# Tuning a minibinder against a Knr4/Smi1-like protein

A tryptophan, the only one in its sequence, marked the binding site on this Knr4/Smi1-like domain-containing protein from Bacillota. The site also included a loop with neighbouring tyrosine and phenylalanine residues, and an acidic, cysteine-containing loop. All structures and outcomes here were computational predictions, not measurements.

Target sequence: MDDLFEHFQTLSMDKSLLSLEPGSIEFPYFCYPVNAVPIGFEGCILYCFLPEYGGMVFAANPESCADRCVYPLAQTFSDFLRLILACGSANPVEQIAWMSRELFENHLRAERAIQTEAQKAALELLQGTFGLTPMEDPFAYVKALQASFDDSKIQYSDEYYDCTGLERPGQE

Starting binder, 84 residues: MSKKEKDKIVEERLEEALSDPGLTKEELLEKIEAIIGEFVELSEEIKGMLDRVLDKIFKFGIPSVETNVRVIKIIYLEARYQNQ

Predicted structure:
Amino acid sequence: MDDLFEHFQTLSMDKSLLSLEPGSIEFPYFCYPVNAVPIGFEGCILYCFLPEYGGMVFAANPESCADRCVYPLAQTFSDFLRLILACGSANPVEQIAWMSRELFENHLRAERAIQTEAQKAALELLQGTFGLTPMEDPFAYVKALQASFDDSKIQYSDEYYDCTGLERPGQE
Amino acid sequence: MSKKEKDKIVEERLEEALSDPGLTKEELLEKIEAIIGEFVELSEEIKGMLDRVLDKIFKFGIPSVETNVRVIKIIYLEARYQNQ
């Protein structure tokens, strides 16, 4: 159940410190799935639920260096928060999609080196509020999730299919 | 000229530019903006997206021309979509 997400929504903190800026999908990038429910934004990156996949957390990123612009990050919102606790924000979690382990670990060290006191306090509040432990191996978790992911239920816009030539699911 | 013909031209020129090992980031960015800008209007937002993607390519050594062409073509298609 998504009680955890509702609680997260009401938590009094600056969500931008977690790379989850508030916003709306008023003028979406064309790669955003049509039924996306926003969790937060990092520039053009949308973090969201897709109703077709229940509580699974996704990123939709028009600047992604992965094979696709939309991919899962976590099986549940709880796991997404555990990934954020391990990585410092949503940003390094999203970048796993197109990084090697070595590149990811170097990036994470660089991010931790510039982490602010405000960012640390936000993570402490997050952990203290929900009683969650950081994900032990965020790289392996995300890679395994993406390797087994069946993307057939993602609902893209007609424009996205028309522009990219991606084949529509056979269940039209 | 059809959208498909324009998209093919853009893709071919991007592949050529992204395959050139002698270009600096600034030279490559200028070339990409010229290639895309022939067919679509480039907002400051789109230029920013291109700049950030090239930063990743040069900083992190993303090794595949195919991947780089794919990412930048998506930004071109986004620009075309926004122009409509």
């Amino acid at each position: 159940m998504d009680d955890l997400f509702e609680h997260f929504q009401t938590l009094s903190m600056d969500k931008s410190l977690l790379s989850l800026e508030p916003g709306s999908i008023e003028f979406p990038y064309f790669c955003y799935p049509v039924n996306a429910v926003p969790i937060g934004f990092e520039g053009c990156i949308l973090y969201c639920f897709l109703p077709e996949y229940g509580g699974m957390v996704f990123a939709a990123n028009p600047e992604s260096c992965a094979d696709r612009c939309v991919y899962p990050l976590a099986q549940t919102f709880s796991d997404f928060l555990r990934l954020i606790l391990a990585c410092g924000s949503a940003n390094p979690v999203e970048q796993i999609a197109w990084m090697s382990r070595e590149l990811f670990e170097n990036h994470l060290r660089a991010e931790r080196a510039i982490q602010t006191e405000a960012q640390k306090a936000a993570l402490e509040l997050l952990q203290g509020t929900f009683g969650l432990t950081p994900m032990e191996d965020p790289f392996a978790y995300v890679k395994a999730l993406q390797a087994s992911f069946d993307d057939s239920k993602i609902q893209y816009s007609d424009e996205y299919y028309d522009c990219t030539g991606l084949e529509r699911p056979g269940q039209e | 000229m059809s959208k498909k013909e324009k998209d093919k031209i853009v893709e071919e020129r991007l592949e050529e530019a992204l395959s050139d090992p002698g270009l600096t980031k600034e030279e490559l960015l200028e070339k990409i903006e010229a290639i895309i800008g022939e067919f679509v209007e480039l907002s400051e937002e789109i230029k920013g997206m291109l700049d950030r993607v090239l930063d990743k390519i040069f900083k992190f050594g993303i090794p595949s021309v195919e991947t780089n062409v794919r990412v930048i073509k998506i930004i071109y298609l986004e620009a075309r979509y926004q122009n409509q």

Each round was built on, and compared with, the best design so far, called the template.

## Round 1: positions 78 and 81

Binder glutamate 78 went to aspartate and tyrosine 81 to alanine, both in helix 4. Glu78 had rested on target Tyr29 and hydrogen-bonded to the Phe30 backbone, while Tyr81 lay against Phe30 and Glu159.

Predicted affinity decreased sharply. Asp78 touched Phe30 without the hydrogen bond, and Ala81 only grazed the target. Both were probably too short, though their effects could not be separated.

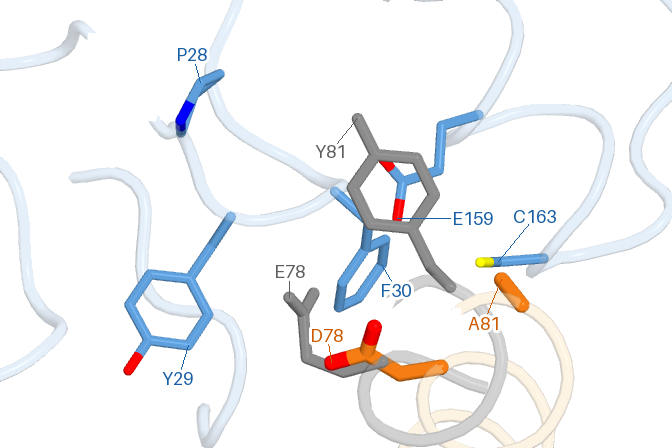
Glutamate 78 to aspartate and tyrosine 81 to alanine near target Tyr29, Phe30 and Glu159, with old side chains gray, new ones orange and target residues blue. In every panel, a dashed line is a polar contact in that particular model; the discussion ignores those that don't recur across predictions.

## Round 2: position 77

Binder leucine 77, which sat against target Phe30 and Cys163, was changed to histidine.

Predicted binding held level, and the template stayed. His77 kept those contacts and added a hydrogen bond to the Cys163 backbone, perhaps just offsetting the cost of burying a polar ring.

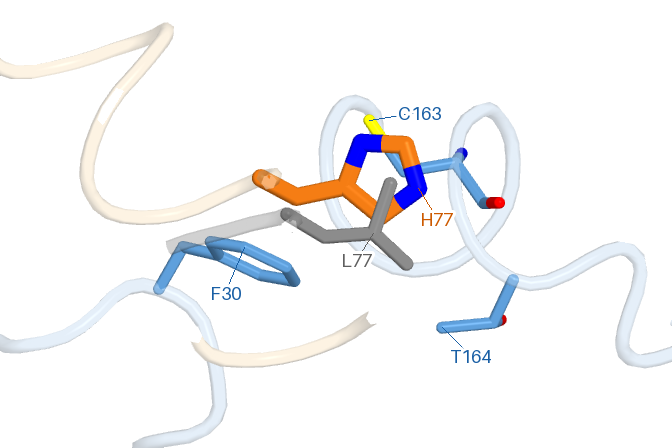
Leucine 77 to histidine beside target Phe30, Cys163 and Thr164.

## Round 3: position 45

In binder helix 3, glutamate 45 was changed to aspartate. It had leaned on target Tyr29 and hydrogen-bonded to it.

The modelled interface was essentially unchanged, so Glu45 remained. Asp45 preserved the hydrogen bond but not the packing, suggesting that the extra length mattered little.

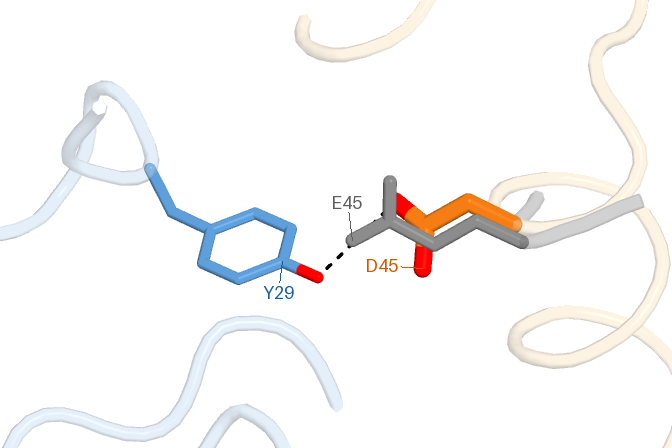
Glutamate 45 to aspartate beside target Tyr29.

## Round 4: positions 67 and 78

Binder threonine 67, which only brushed target Cys65, went to serine. Glutamate 78, the partner of target Tyr29 and Phe30, went to arginine.

The pair was predicted to weaken binding. Ser67 stayed peripheral, while Arg78 lay against Phe30 and Cys163 without the backbone hydrogen bond. Binder Glu45 and Met49 also lost Tyr29, which may have outweighed new contacts such as a salt bridge from binder Arg70 to target Asp67.

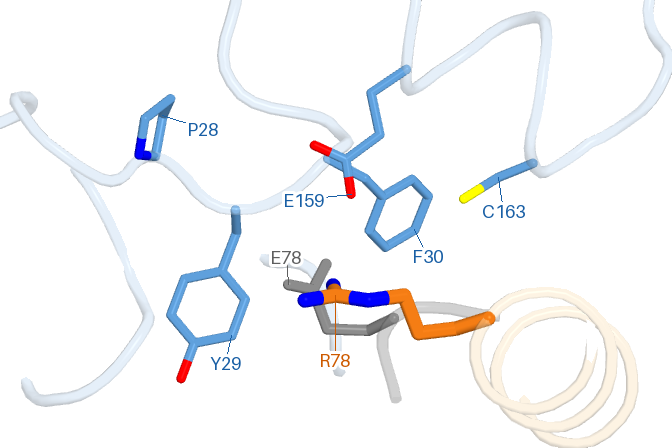
Glutamate 78 to arginine near target Tyr29, Phe30 and Cys163.

## Round 5: position 74

Binder isoleucine 74, in helix 4 against target Cys69, was changed to leucine.

Predicted affinity increased, and this became the template. Leu74 settled against target Phe30. Leucine branches farther from the backbone and suits helices better, which plausibly helped it meet the aromatic ring.

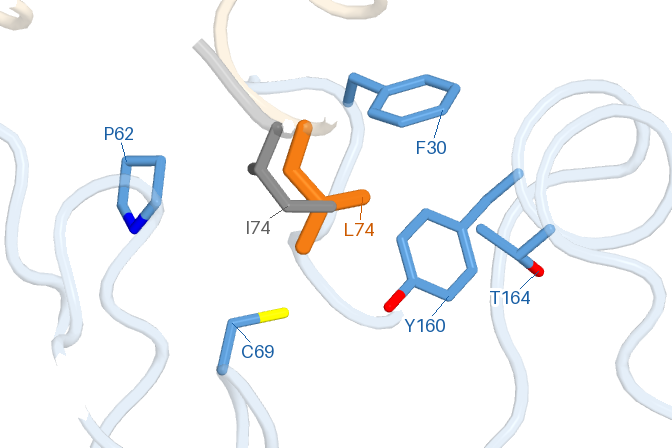
Isoleucine 74 to leucine among target Phe30, Pro62 and Cys69.

## Round 6: positions 81 and 82

Binder tyrosine 81 went to arginine and glutamine 82 to arginine. Tyr81 had lain along target Phe30 and Glu159, whereas Gln82 merely skimmed Tyr29.

The modelled interface improved, and both changes were carried forward. Arg81 retained the packing, formed a salt bridge with Glu159 and hydrogen-bonded to the target Pro28 backbone. Arg82 remained marginal. A long cationic side chain seemed well matched to an aromatic ring beside an acid, although neither change was tested alone.

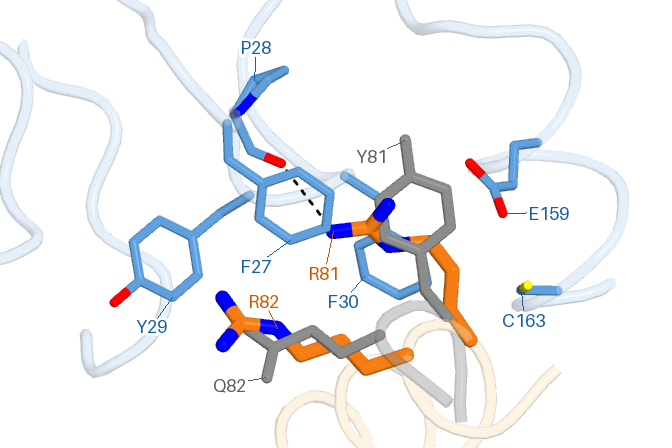
Tyrosine 81 to arginine and glutamine 82 to arginine near target Pro28, Tyr29, Phe30 and Glu159.

## Round 7: positions 15 and 57

Binder glutamate 15, in helix 1, went to serine, and isoleucine 57, in helix 3, to lysine. Neither had consistently touched the target.

This variant was expected to be a weaker binder. The new residues made no lasting contact either. Binder Leu74 lost a contact it made with target Cys69 in the template, hinting at an indirect effect on helix packing.

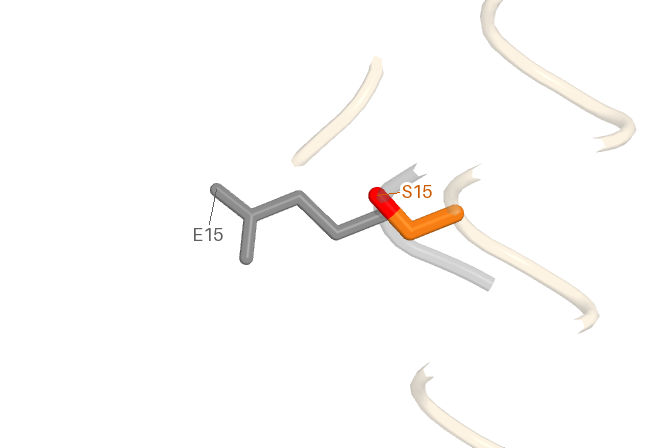
Glutamate 15 to serine, with no target residue close enough to draw.

## Round 8: positions 75 and 82

Binder isoleucine 75 went to lysine and arginine 82 to tyrosine. They had only grazed target Pro62 and Tyr29, respectively.

The modelled interface deteriorated badly. Lys75 hydrogen-bonded to the Pro62 backbone, and Tyr82 found no stable partner. Binder Thr67, Arg70 and Val71 all lost contacts along the target's Glu63 to Cys65 stretch, so helix 4 may have sat less snugly there.

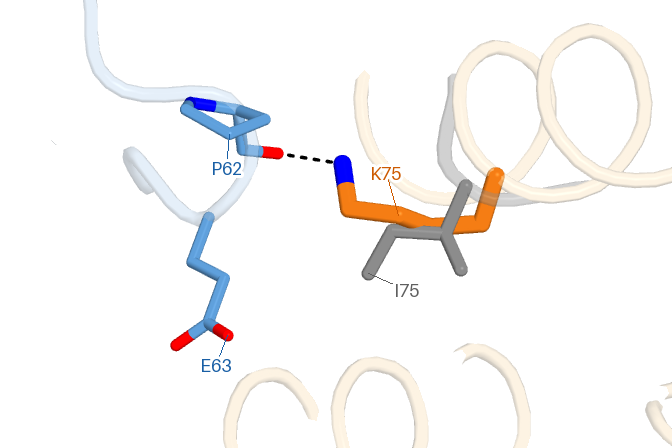
Isoleucine 75 to lysine beside target Pro62 and Glu63.

## Round 9: positions 45 and 70

Binder glutamate 45, hydrogen-bonded to target Tyr29, went to tyrosine, and arginine 70 went to alanine. Arg70 had lain against target Asp67 while hydrogen-bonding to the backbones of Ser64 and Ala66.

Together they were expected to reduce affinity greatly. Neither replacement held onto the target, and binder Leu74 slipped off target Cys69. Losing the polar anchors on either loop could have been responsible.

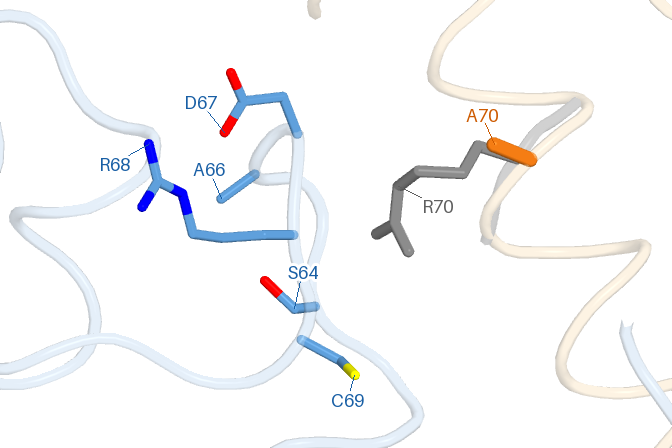
Arginine 70 to alanine near target Ser64, Ala66 and Asp67.

## Round 10: positions 70 and 82

Binder arginine 70, which gripped the target's Ser64 to Asp67 stretch, went to threonine. Arginine 82, at the fringe of target Tyr29, went to isoleucine.

Predicted affinity fell steeply. Neither new residue engaged the target, and binder contacts with target Cys65 and Cys69 disappeared. Threonine was probably too short to reach the loop, but Ile82 may have contributed.

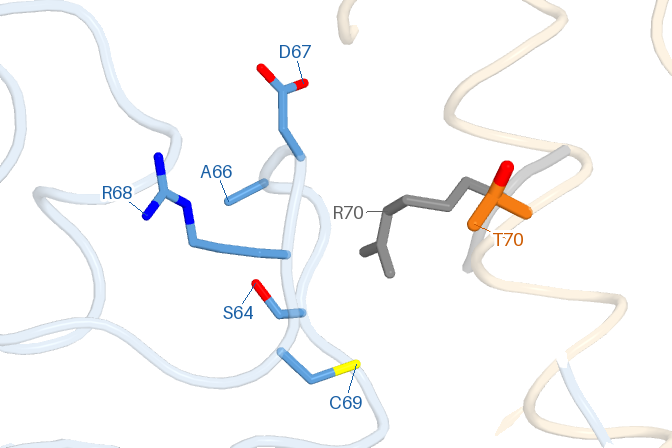
Arginine 70 to threonine near target Ser64, Ala66 and Asp67.

## Round 11: positions 71 and 81

Binder valine 71, nestled against target Glu63 and Ser64, went to serine. Arginine 81, which engaged target Pro28, Phe30 and Glu159, went back to tyrosine.

The combination was predicted to weaken binding. Ser71 traded its packing for a hydrogen bond to the Ser64 backbone. Tyr81 still touched Phe30 and Glu159 but lacked the salt bridge and the Pro28 bond. That fitted a preference for arginine, although the smaller Ser71 could share the blame.

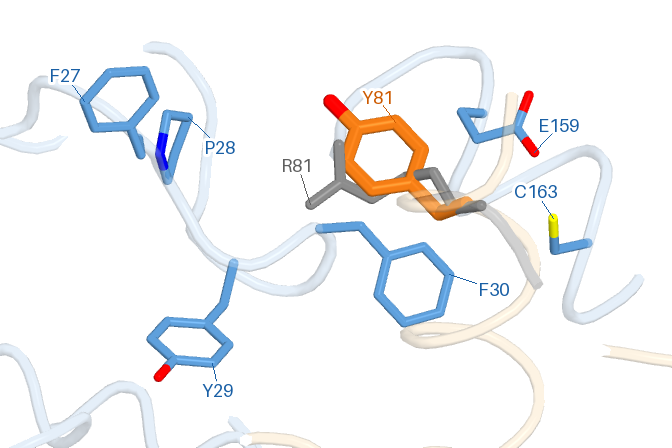
Arginine 81 to tyrosine near target Pro28, Phe30 and Glu159.

## Round 12: position 11

Binder glutamate 11, in helix 1 and without regular target contact, was changed to methionine.

The result was expected to be a much weaker binder. Met11 also stayed off the target, and only the contact between binder Thr67 and target Cys65 vanished. The contacts did not explain so large a drop.

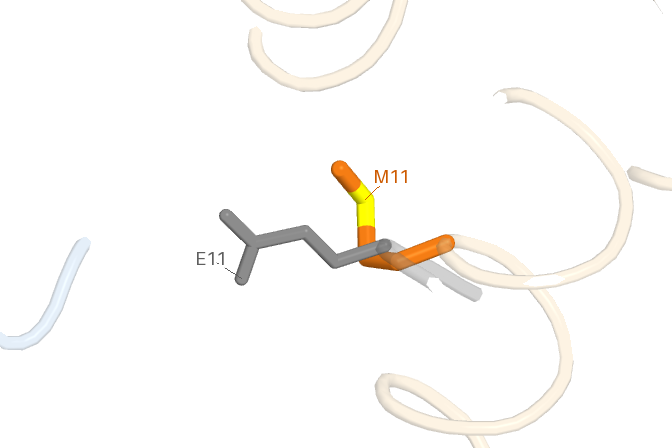
Glutamate 11 to methionine, with no target residue within drawing range.

## Round 13: positions 49 and 78

Binder methionine 49 went to phenylalanine and glutamate 78 to isoleucine. Met49 had spanned target Tyr29, Pro62 and Glu63, and Glu78 had touched Tyr29 and bonded to the Phe30 backbone.

The modelled interface deteriorated severely. Phe49 met Tyr29 and target Cys44 but left Pro62 and Glu63, while Ile78 kept only Tyr29. A rigid ring may have fitted less well than flexible methionine, and isoleucine's side chain could not hydrogen-bond.

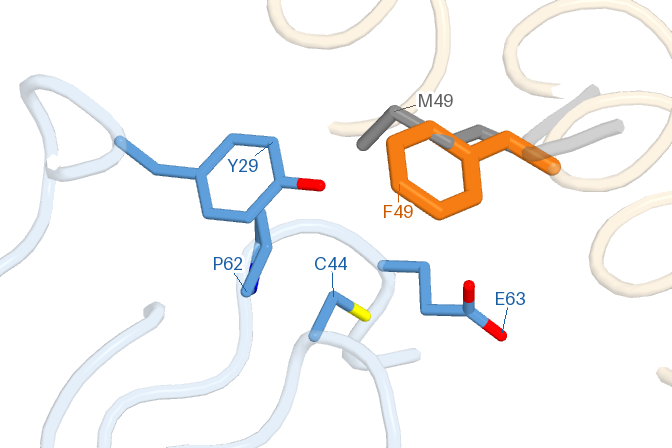
Methionine 49 to phenylalanine among target Tyr29, Cys44, Pro62 and Glu63.

## Round 14: position 15

Binder glutamate 15, away from the interface, was changed to serine, this time alone.

Predicted affinity stayed about the same, and the template was retained. Ser15 made no lasting target contact. This pointed to Lys57, alone or in combination, as the problem in round 7.

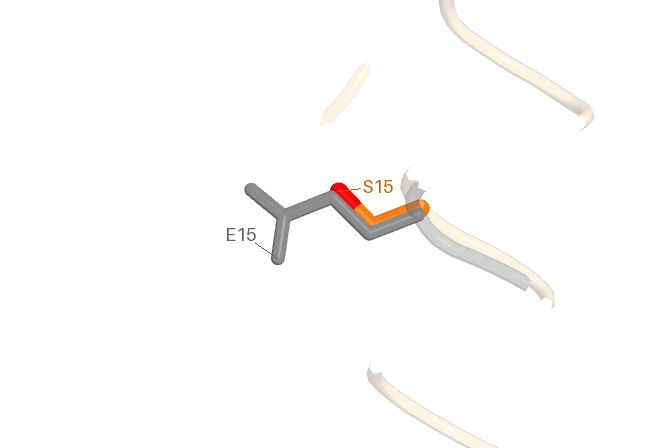
Glutamate 15 to serine, with no target residue near enough to show.

## Round 15: position 70

Binder arginine 70, the partner of target Ser64, Ala66 and Asp67, was changed to lysine.

The change was expected to reduce affinity. Lys70 hydrogen-bonded to the Asp67 backbone instead of those of Ser64 and Ala66, and binder Leu74 lost target Cys69. Charge alone seemed insufficient, probably because arginine's broad guanidinium group could bridge backbone carbonyls in a way lysine could not.

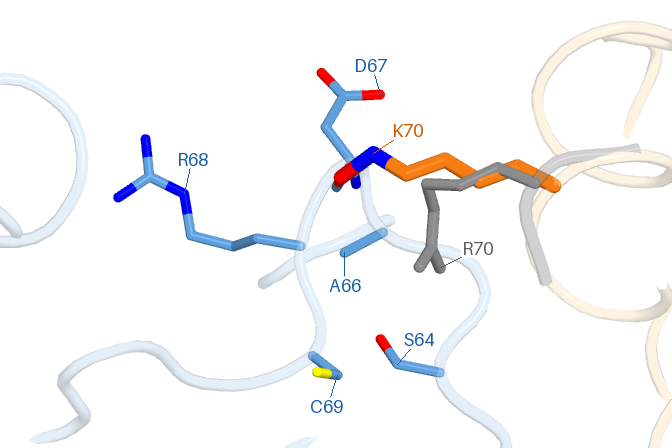
Arginine 70 to lysine near target Ser64, Ala66 and Asp67.

## What the predictions favored

The best design came from round 6. It carried Leu74, Arg81 and Arg82, and was expected to be a far stronger binder than the start.

Final sequence: MSKKEKDKIVEERLEEALSDPGLTKEELLEKIEAIIGEFVELSEEIKGMLDRVLDKIFKFGIPSVETNVRVIKLIYLEARRRNQ

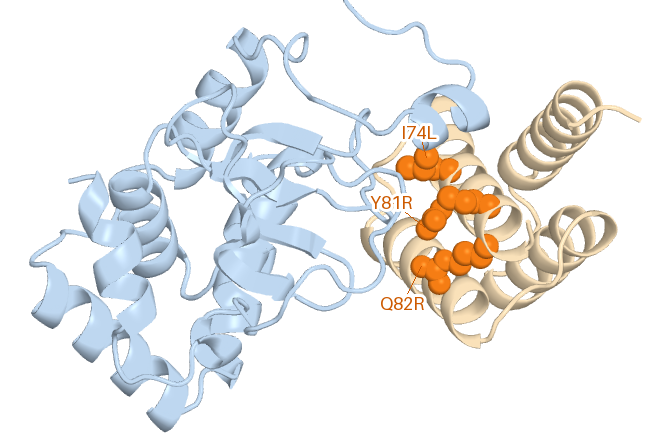
The final complex, with the target pale blue, the binder pale orange and side chains differing from the start as orange spheres.

The predictions favored a binder whose helix 4 gripped both target loops. They preferred arginine at 70 for the backbone around target Ser64, and leucine at 74 against target Phe30 and Cys69. Paired changes also supported arginine at 81 for target Glu159 and Pro28, and glutamate at 78 for the Phe30 backbone. Position 77 accepted leucine or histidine, and position 45 either acid.

Binder Met49 and Val71 supplied nonpolar packing around target Glu63, and were only replaced in unfavorable pairs. Binder Arg52 formed a salt bridge with Glu63, while Phe60 and Ile62 covered target Trp98, but none of these three was varied.

The predictions argued against shortening Arg70, giving up the Glu78 hydrogen bond, or trading established packing for a new polar contact. They also advised against methionine at 11 and probably lysine at 57, even though neither touched the target.